Our starting design was a 94-residue helical minibinder, and its target was a DUF72 domain-containing protein from Candidatus Marsarchaeota. The structures were all computed, so every effect on binding is a prediction, not a measurement.

The target: MNVLVGCCGQGGLRVSDYRSKFRAMEVQYTFYRLPRSGTPSKWVEAFGDGFTFTMKAYQGLTHPFTSPTWRRYRHPEGDPERYGGLKPTEENYALWEKVLEISRKLGSPFIVVQLPPSFARNTENVGNLVAFFGSVERPVKIGVELRNPSWFEYQDEVANLFYKLDLVDVFDPFRREPLLNTDVAYLRLHGRGKGYTYDYSDSELELLRKKVEELDPKTCYVFFNNTAMAKNAQRFQQLLLST

The starting binder: MKKFTEEDLEEMLEFYRKNVAGPGDFHMANVAIARIAEILAEKTGKSKEEIEELADELFKLYQEQFDKDEDGVPFNTEAVIEELREKIKEFLKQ

A model of the two together, with the target as the first chain:
């Protein structure tokens, strides 16, 4: 089992400090903005050889323009109804091509597609998942993180959907079990307190270690997304070495 | 009586410094600015609308750093902190 531990972002560490402690990062920038064409290569150069970037897919694909995540960001031009929700539109397909180009430049082995809380399990949204992922190129592993509880009321059906579409269930192991087991597992730790303000205890990190061992994938990504993320990720790496 | 102090300002800016080191920390920048907004709402007489408008302006100061440096690496965290400080002080004088 290969376990890659890091943060959703730099965890408040300068590049030199981050790369001295971790070999992986999930890029958050790409969710909020599509970077300029030279930017991904400069990130790769700064973090150096042997460093693994995963990335969060652009919110234009997933989040309607009414989502709070757009409040401080310019959204794409054109008809708002053509964006978000993984709608199988020319607009979303064009955005996906831009995401793939970024992924290629990063050398990213994994793209996380996070859907908003408003993305409920219904005929349209299931149809969008099937049509979108059935239509686009997927040169790397794709993970989907679902936030609306309706997806988890019919777990066998949704697990079969993920299986057929070859999707990884991206989840927080302190909030639920995965929909299905895959050779690549992808865990995001969002904290257990108010918002993302949280500092995991040693007992919680040991529980996380046991959960990862029980999953037993070939590759496991573990990215912390809480205010103490750098500290917690370092401590978790130490616990993994002690086994 | 709860009153906004210089120590509150420095605590908010230190929270930002500990959590935001570059464009890779977009999520934590949102979290840090939301915390600034919460403290200002609790300890000042400013309206919800005024505070939300300030939060938008503070986040723009963060964004401008990586727009000025397209790559955002290296990112000048201390320059952002000084701009946040000045904008918040300006807001409090209104």
């Amino acid at each position: 089992m290969n376990v890659l531990v890091g943060c959703c972002g730099q965890g408040g560490l300068r590049v030199s400090d981050y790369r001295s402690k971790f070999r992986a990062m999930e890029v958050q920038y790409t969710f909020y903005r599509l970077p300029r064409s030279g930017t991904p290569s400069k990130w790769v150069e700064a973090f150096g050889d042997g460093f693994t970037f995963t990335m969060k897919a652009y919110q234009g694909l997933t989040h309607p323009f009414t989502s709070p995540t757009w409040r401080r960001y310019r959204h794409p031009e054109g008809d708002p109804e053509r964006y978000g929700g993984l709608k199988p539109t020319e607009e979303n397909y064009a955005l996906w091509e831009k995401v793939l180009e970024i992924s290629r430049k990063l050398g990213s082995p994994f793209i996380v597609v996070q859907l908003p809380p408003s993305f409920a399990r219904n005929t349209e949204n299931v149809g969008n998942l099937v049509a979108f992922f059935g239509s686009v190129e997927r040169p790397v592993k794709i993970g989907v993180e679902l936030r609306n509880p309706s997806w988890f009321e019919y777990q066998d059906e949704v697990a079969n959907l993920f299986y057929k579409l070859d999707l990884v269930d991206v989840f927080d192991p302190f909030r639920r079990e995965p929909l299905l087991n895959t050779d690549v597992a992808y865990l995001r730790l969002h904290g257990r307190g108010k918002g993302y303000t949280y500092d995991y205890s040693d007992s919680e990190l040991e529980l996380l270690r046991k959960k990862v061992e029980e999953l037993d994938p070939k590759t496991c990504y573990v990215f912390f997304n809480n205010t103490a993320m750098a500290k917690n990720a370092q401590r978790f790496q130490q616990l993994l070495l002690s086994t | 009586m709860k009153k906004f102090t210089e120590e509150d300002l420095e605590e908010m800016l230190e929270f930002y410094r500990k959590n935001v080191a570059g464009p890779g920390d977009f999520h934590m920048a949102n979290v840090a600015i939301a915390r600034i907004a919460e403290i200002l709402a609790e300890k000042t007489g400013k309206s919800k609308e005024e505070i939300e408008e300030l939060a938008d302006e503070l986040f723009k100061l963060y964004q401008e750093q990586f727009d000025k440096d397209e790559d955002g690496v290296p990112f000048n965290t201390e320059a952002v902190i000084e701009e946040l400080r000045e904008k918040i002080k300006e807001f409090l004088k209104q």

The binder's first loop lay against the target's Q10 to L13 loop. Helix 2 set F26 among the target's Y29, Y32, R33 and Y73, and H27 and V31 against Y196. Helix 3 offered acidic side chains to the target's R33, R36, K42, R71 and R72.

A script edited the working design, meaning the best so far. Edited positions are always the binder's, and the residues they contact are the target's.

## Design 1: H27→L + E70→D

In helix 2, H27 rested against Y196. In helix 3, E70 formed a salt bridge with R36 and a backbone hydrogen bond to T39. Following H27→L + E70→D, the binder was predicted to bind about as tightly as the working design.

L27 kept Y196 and reached N225 and N226, while D70 added contacts including Y29 and R33. The binder's D71 stopped leaning on K42. A longer contact list brought no clear benefit, and neither edit was kept.

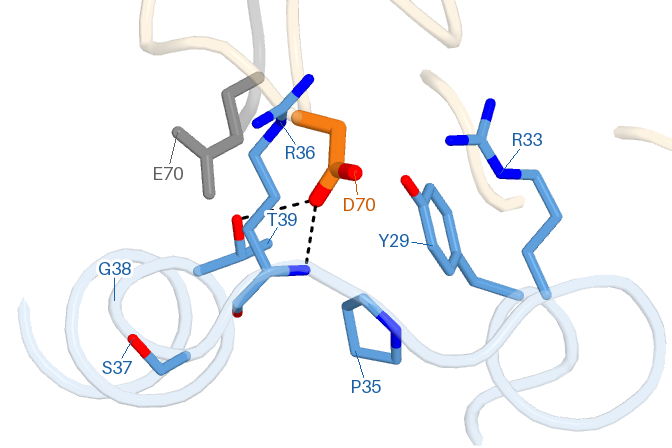
E70→D near target Y29, R33, R36 and T39, with the old side chain gray, the new one orange and the target's residues blue. Each close-up shows one of several predicted models, with close polar atoms joined by dashes; a bond that most other predictions lack is treated as absent in the text.

## Design 2: K18→L

K18, in helix 1, only grazed G11 and G12. K18→L rendered the binder less potent at binding, by prediction.

The complex could not be modelled reliably. Such faint contacts don't explain the loss, though leucine may be a poor substitute for a charged side chain here. K18 stayed.

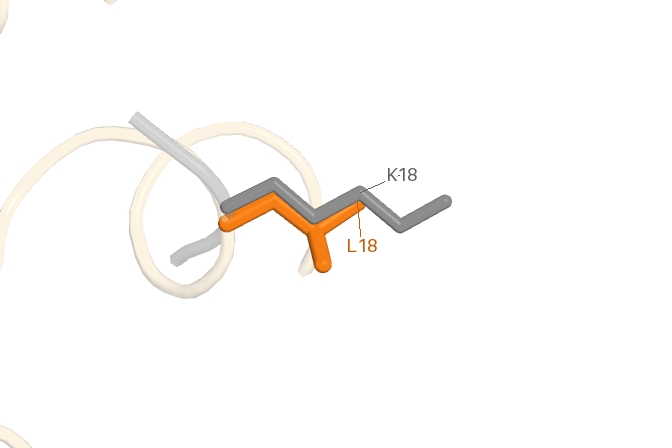
K18→L, with no target residue close enough to be drawn.

## Design 3: D25→S + I33→T

The loop residue D25 hydrogen-bonded to the backbone of Q10 and G11, while I33 in helix 2 just brushed R72. Applied to this binder, D25→S + I33→T was predicted to be detrimental.

No dependable binding arrangement emerged. Serine lacks the carboxylate that suits backbone NH groups, but threonine might also have weakened the helix. Both edits were dropped.

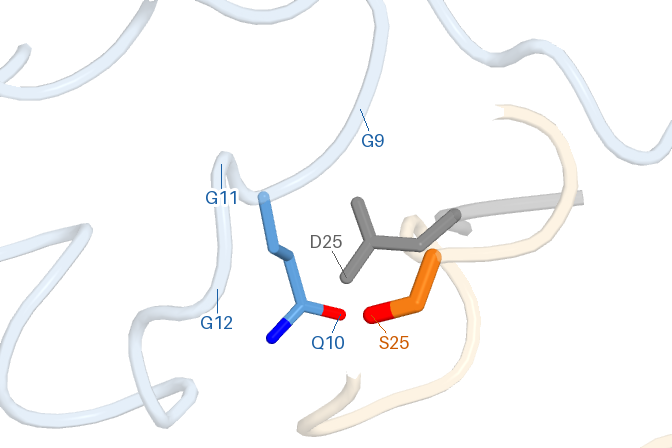
D25→S beside target G9, Q10, G11 and G12.

## Design 4: A21→E + D67→T

A21, in the first loop, sat against G12 and L13, and D67 in helix 3 paired with R33. The A21→E + D67→T variant probably bound worse, according to the prediction.

Its placement was uncertain. Glutamate may have crowded a snug spot, and threonine gave up a charge pair while being less suited to a helix. We kept neither.

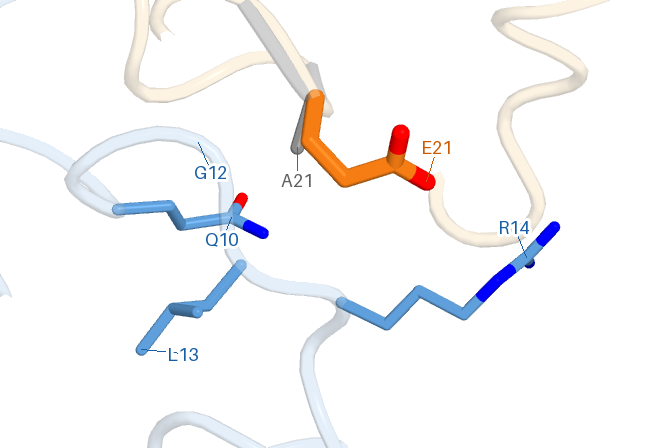
A21→E near target Q10, G12, L13 and R14.

## Design 5: A55→M + V73→I

A55 in helix 3 lay at the fringe of R72, and the loop residue V73 lightly touched V15, W43 and A46. After A55→M + V73→I, the binder showed a predicted loss in affinity.

Both side chains grew, but without a trustworthy structure, crowding was only a guess. The working design stood.

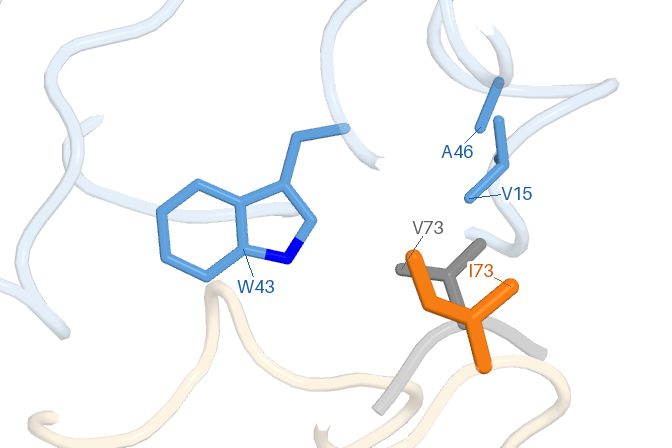
V73→I near target V15, W43 and A46.

## Design 6: F66→L + D67→A

In helix 3, F66 leaned on Y29 and D67 made its salt bridge to R33. F66→L + D67→A had a roughly neutral influence on predicted binding.

L66 still met Y29, while A67 had no lasting contact. The binder's E70 gained hydrogen bonds to Y29 and K42, possibly compensating. Apparently neither the ring nor that salt bridge was essential, but the pair was not adopted.

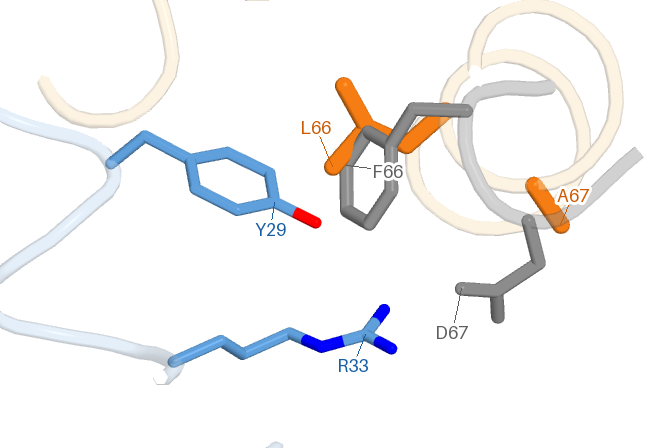
F66→L + D67→A beside target Y29 and R33.

## Design 7: F15→W + F66→Y

F15 in helix 1 skimmed T227, and F66 lay against Y29. Following F15→W + F66→Y, the binder was expected to bind less tightly.

The model could not settle on a binding position. Each edit added bulk and a polar group, which either site might have struggled to accommodate. Both phenylalanines remained.

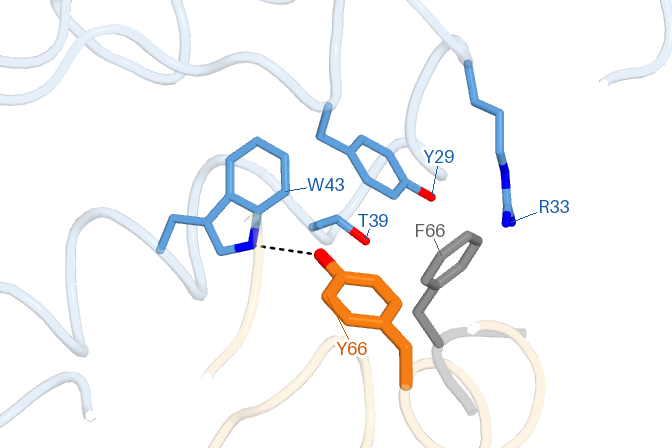
F66→Y near target Y29, R33, T39 and W43.

## Design 8: F26→W + D56→Q

F26 nestled among Y29, Y32, R33 and Y73, while D56 in helix 3 formed salt bridges with R71 and R72. F26→W + D56→Q rendered the binder less potent in the computation.

No reliable complex resulted. Tryptophan may have overfilled the aromatic site, and glutamine had no charge to offer the arginines. Either could account for the loss, and both were discarded.

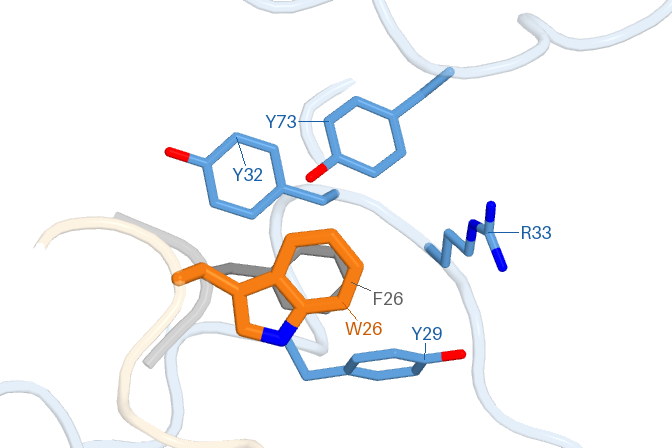
F26→W among target Y29, Y32, R33 and Y73.

## Design 9: K18→Q + F59→M

K18 was at the margin of G11 and G12, and F59 in helix 3 rested on R72 and Y73. Applied together, K18→Q + F59→M were predicted to be detrimental.

The binder's position was again doubtful, leaving no contacts to tell us which edit mattered. The pair was set aside.

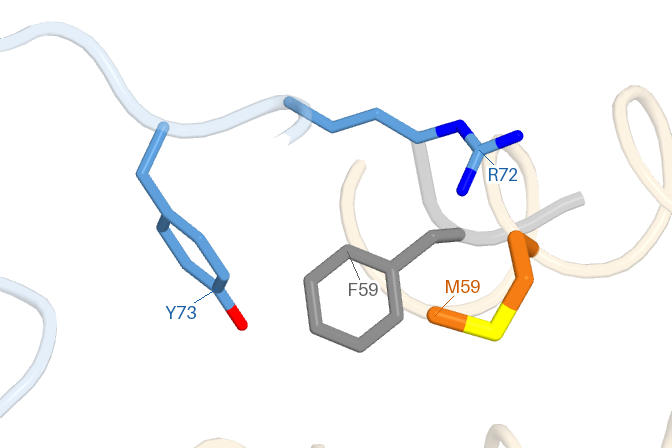
F59→M beside target R72 and Y73.

## Design 10: E52→D + K68→A

In helix 3, E52 made glancing contact with R71, and K68 had no consistent partner. The E52→D + K68→A variant probably bound far better, as modelled.

D52 still only grazed R71, and A68 had no partner either. Elsewhere, the binder's H27 gained a hydrogen bond to Y32, N30 to Y73, and D69's backbone to K42, while P23 drew away from Y29. Removing a lysine may have suited this positively charged target surface, or the binder may have reseated itself; the edited residues' own contacts don't explain the gain. This became the working design.

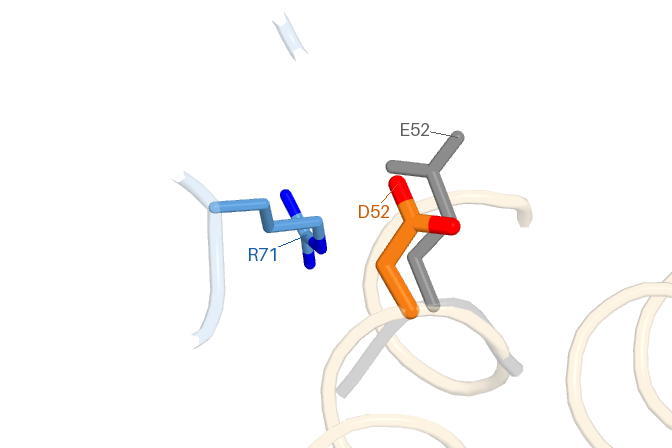
E52→D near target R71.

## Design 11: D25→N + Q63→Y

D25 held the backbone of Q10 and G11, and Q63 in helix 3 hydrogen-bonded to the backbone of R72. After D25→N + Q63→Y, the binder showed a large predicted loss in affinity.

N25 bonded to G12 and L13 instead, and Y63 only brushed R33 and R72. The binder's A21 lost G12 and L13, and H27 lost its bond to Y32. The neutral amide may have shifted the loop, though tyrosine could share the blame. Neither was kept.

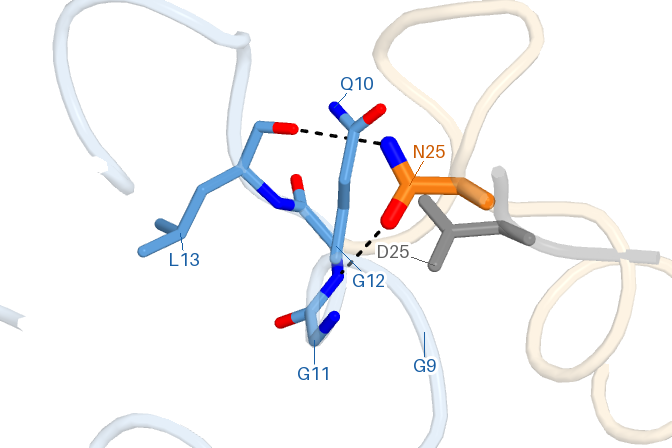
D25→N along the target loop from G9 to L13.

## Design 12: A21→I + P23→F

A21 sat against G12 and L13, while its loop neighbour P23 lightly touched Q10, Y29 and W43. A21→I + P23→F strongly disfavored predicted binding.

No credible placement was found. Larger side chains plausibly crowded this loop, and losing proline may have loosened its shape. The working design was unchanged.

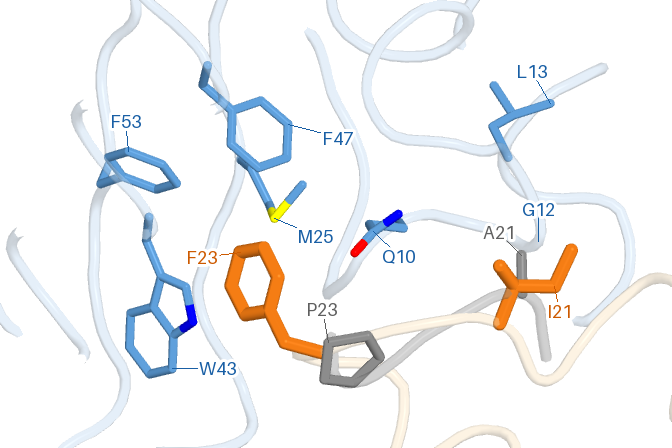
A21→I + P23→F near target Q10, G12, L13 and W43.

## Design 13: K18→E + D69→W

K18 grazed G11 and G12, and D69 in helix 3 hydrogen-bonded to K42 through its backbone. Following K18→E + D69→W, the binder was predicted to bind more tightly.

W69 kept that bond and spread across T39, K42 and W43, while E18 remained peripheral. Burying surface against a tryptophan and a lysine's hydrocarbon stem was a plausible benefit, but the charge reversal at 18 could also have helped. Both were carried forward.

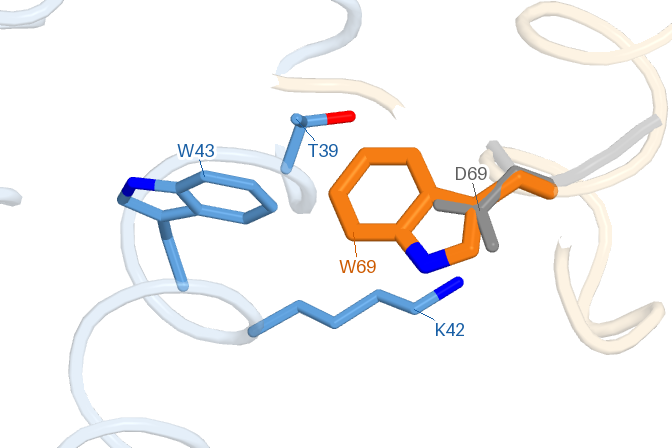
D69→W against target T39, K42 and W43.

## Design 14: F59→M

F59 still rested on R72 and Y73. On its own, F59→M rendered the binder more potent, by prediction.

M59 touched only R72. The binder's Q63 now lay against Y73 and D25 gained a bond to G12's backbone, though N30 lost one to R72. Flexible methionine may have let the interface settle more closely. The edit was kept, and it suggested that design 9 had suffered from K18→Q or from its different background.

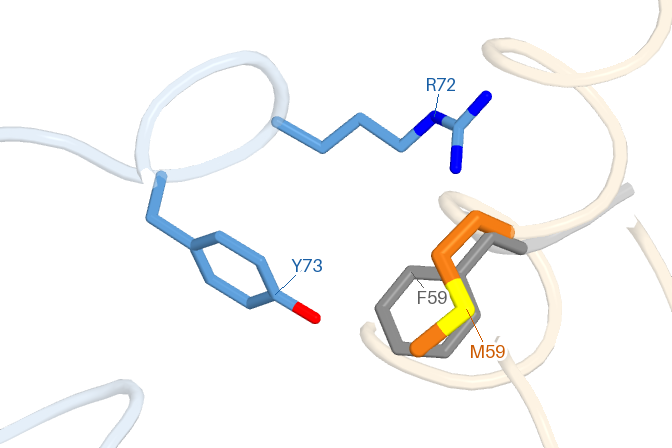
F59→M next to target R72 and Y73.

## Design 15: R35→Y

R35 in helix 2 had no persistent target contact. Applied to this binder, R35→Y was predicted to be detrimental.

Y35 scarcely reached Y196. The binder's F15 gained contact with T197, but E38 lost its salt bridge to K194, perhaps a poor trade. R35 stayed.

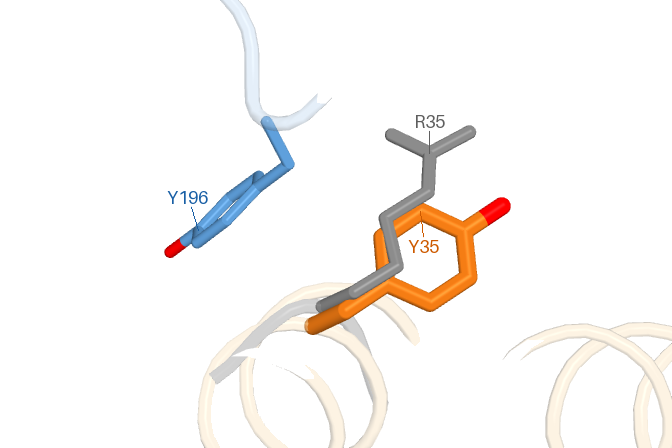
R35→Y near target Y196.

## Design 16: Q63→L

Q63 hydrogen-bonded to R72's backbone and lay against Y73. The Q63→L variant probably bound about equally, going by the model.

L63 lost the bond but kept Y73, suggesting that nonpolar contact could suffice here. The working design retained Q63.

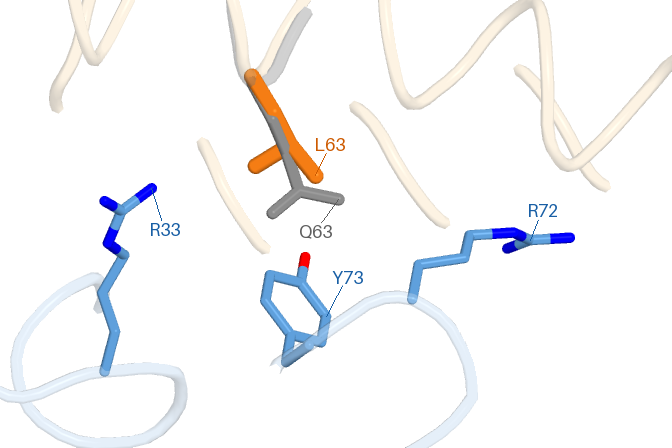
Q63→L near target R33, R72 and Y73.

## Design 17: F15→M + D25→E

F15 now rested on T227, and D25 bonded to the backbone of Q10, G11 and G12. After F15→M + D25→E, the binder showed a large predicted loss in affinity.

M15 had no stable contact, and E25 kept Q10 and G12 but missed G11. The longer acid may have fitted the loop poorly, although the lost ring could matter too. Both edits were rejected.

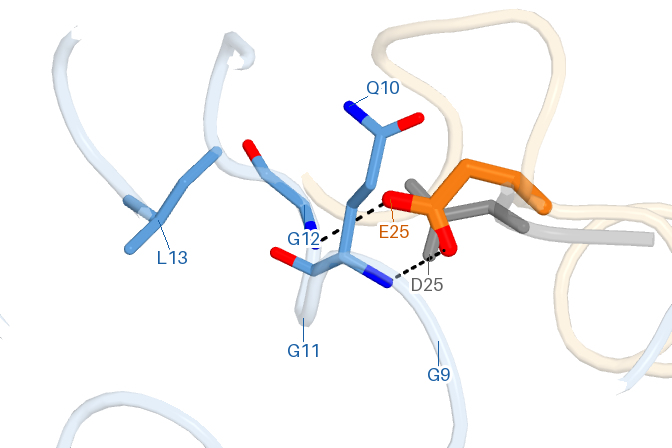
D25→E beside target Q10, G11, G12 and L13.

## What this target wants

The best overall was design 14, carrying K18→E + E52→D + F59→M + K68→A + D69→W. It was predicted to bind far better than the start, with a confidently modelled interface.

Its sequence: MKKFTEEDLEEMLEFYRENVAGPGDFHMANVAIARIAEILAEKTGKSKEEIDELADELMKLYQEQFDAWEDGVPFNTEAVIEELREKIKEFLKQ

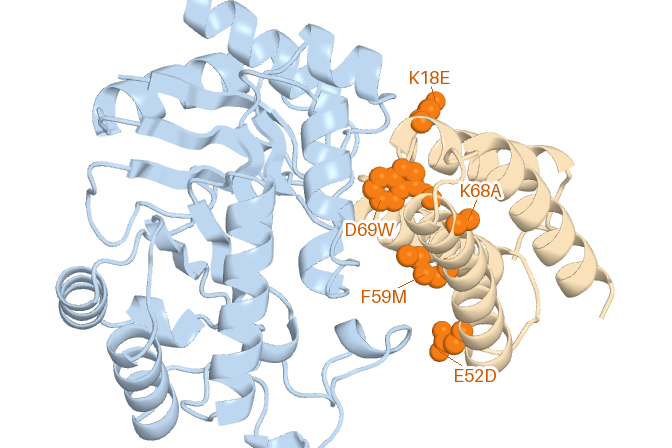
The whole final complex, with the target pale blue, the binder pale orange and the side chains that differ from the start as orange spheres.

The predictions favored a compact binder loop, with small A21, P23, and D25 addressing the target's Q10 to G12 backbone. Every design replacing one of these fared worse, though always with two edits at once. In helix 2, the favored design kept aromatic F26 in the target's tyrosine cluster, with polar H27 and N30 bonding to Y32 and Y73. Nonpolar F15, M28 and V31 covered the target's Y196, T227 and M229.

The predictions also favored acids facing the target's basic residues: D56 at R71 and R72, E70 and D71 at R36, and E38 at K194. Flexible methionine was preferred at 59, and broad W69 over the target's T39, K42 and W43 came in an improving pair, as did both lysine replacements. Position 63 tolerated leucine, and 66 and 67 together tolerated leucine and alanine.

What the predictions advised against was leucine at 18, tyrosine at 35 and, less certainly, extra bulk at 21, 23 or 26 and any departure from aspartate at 25.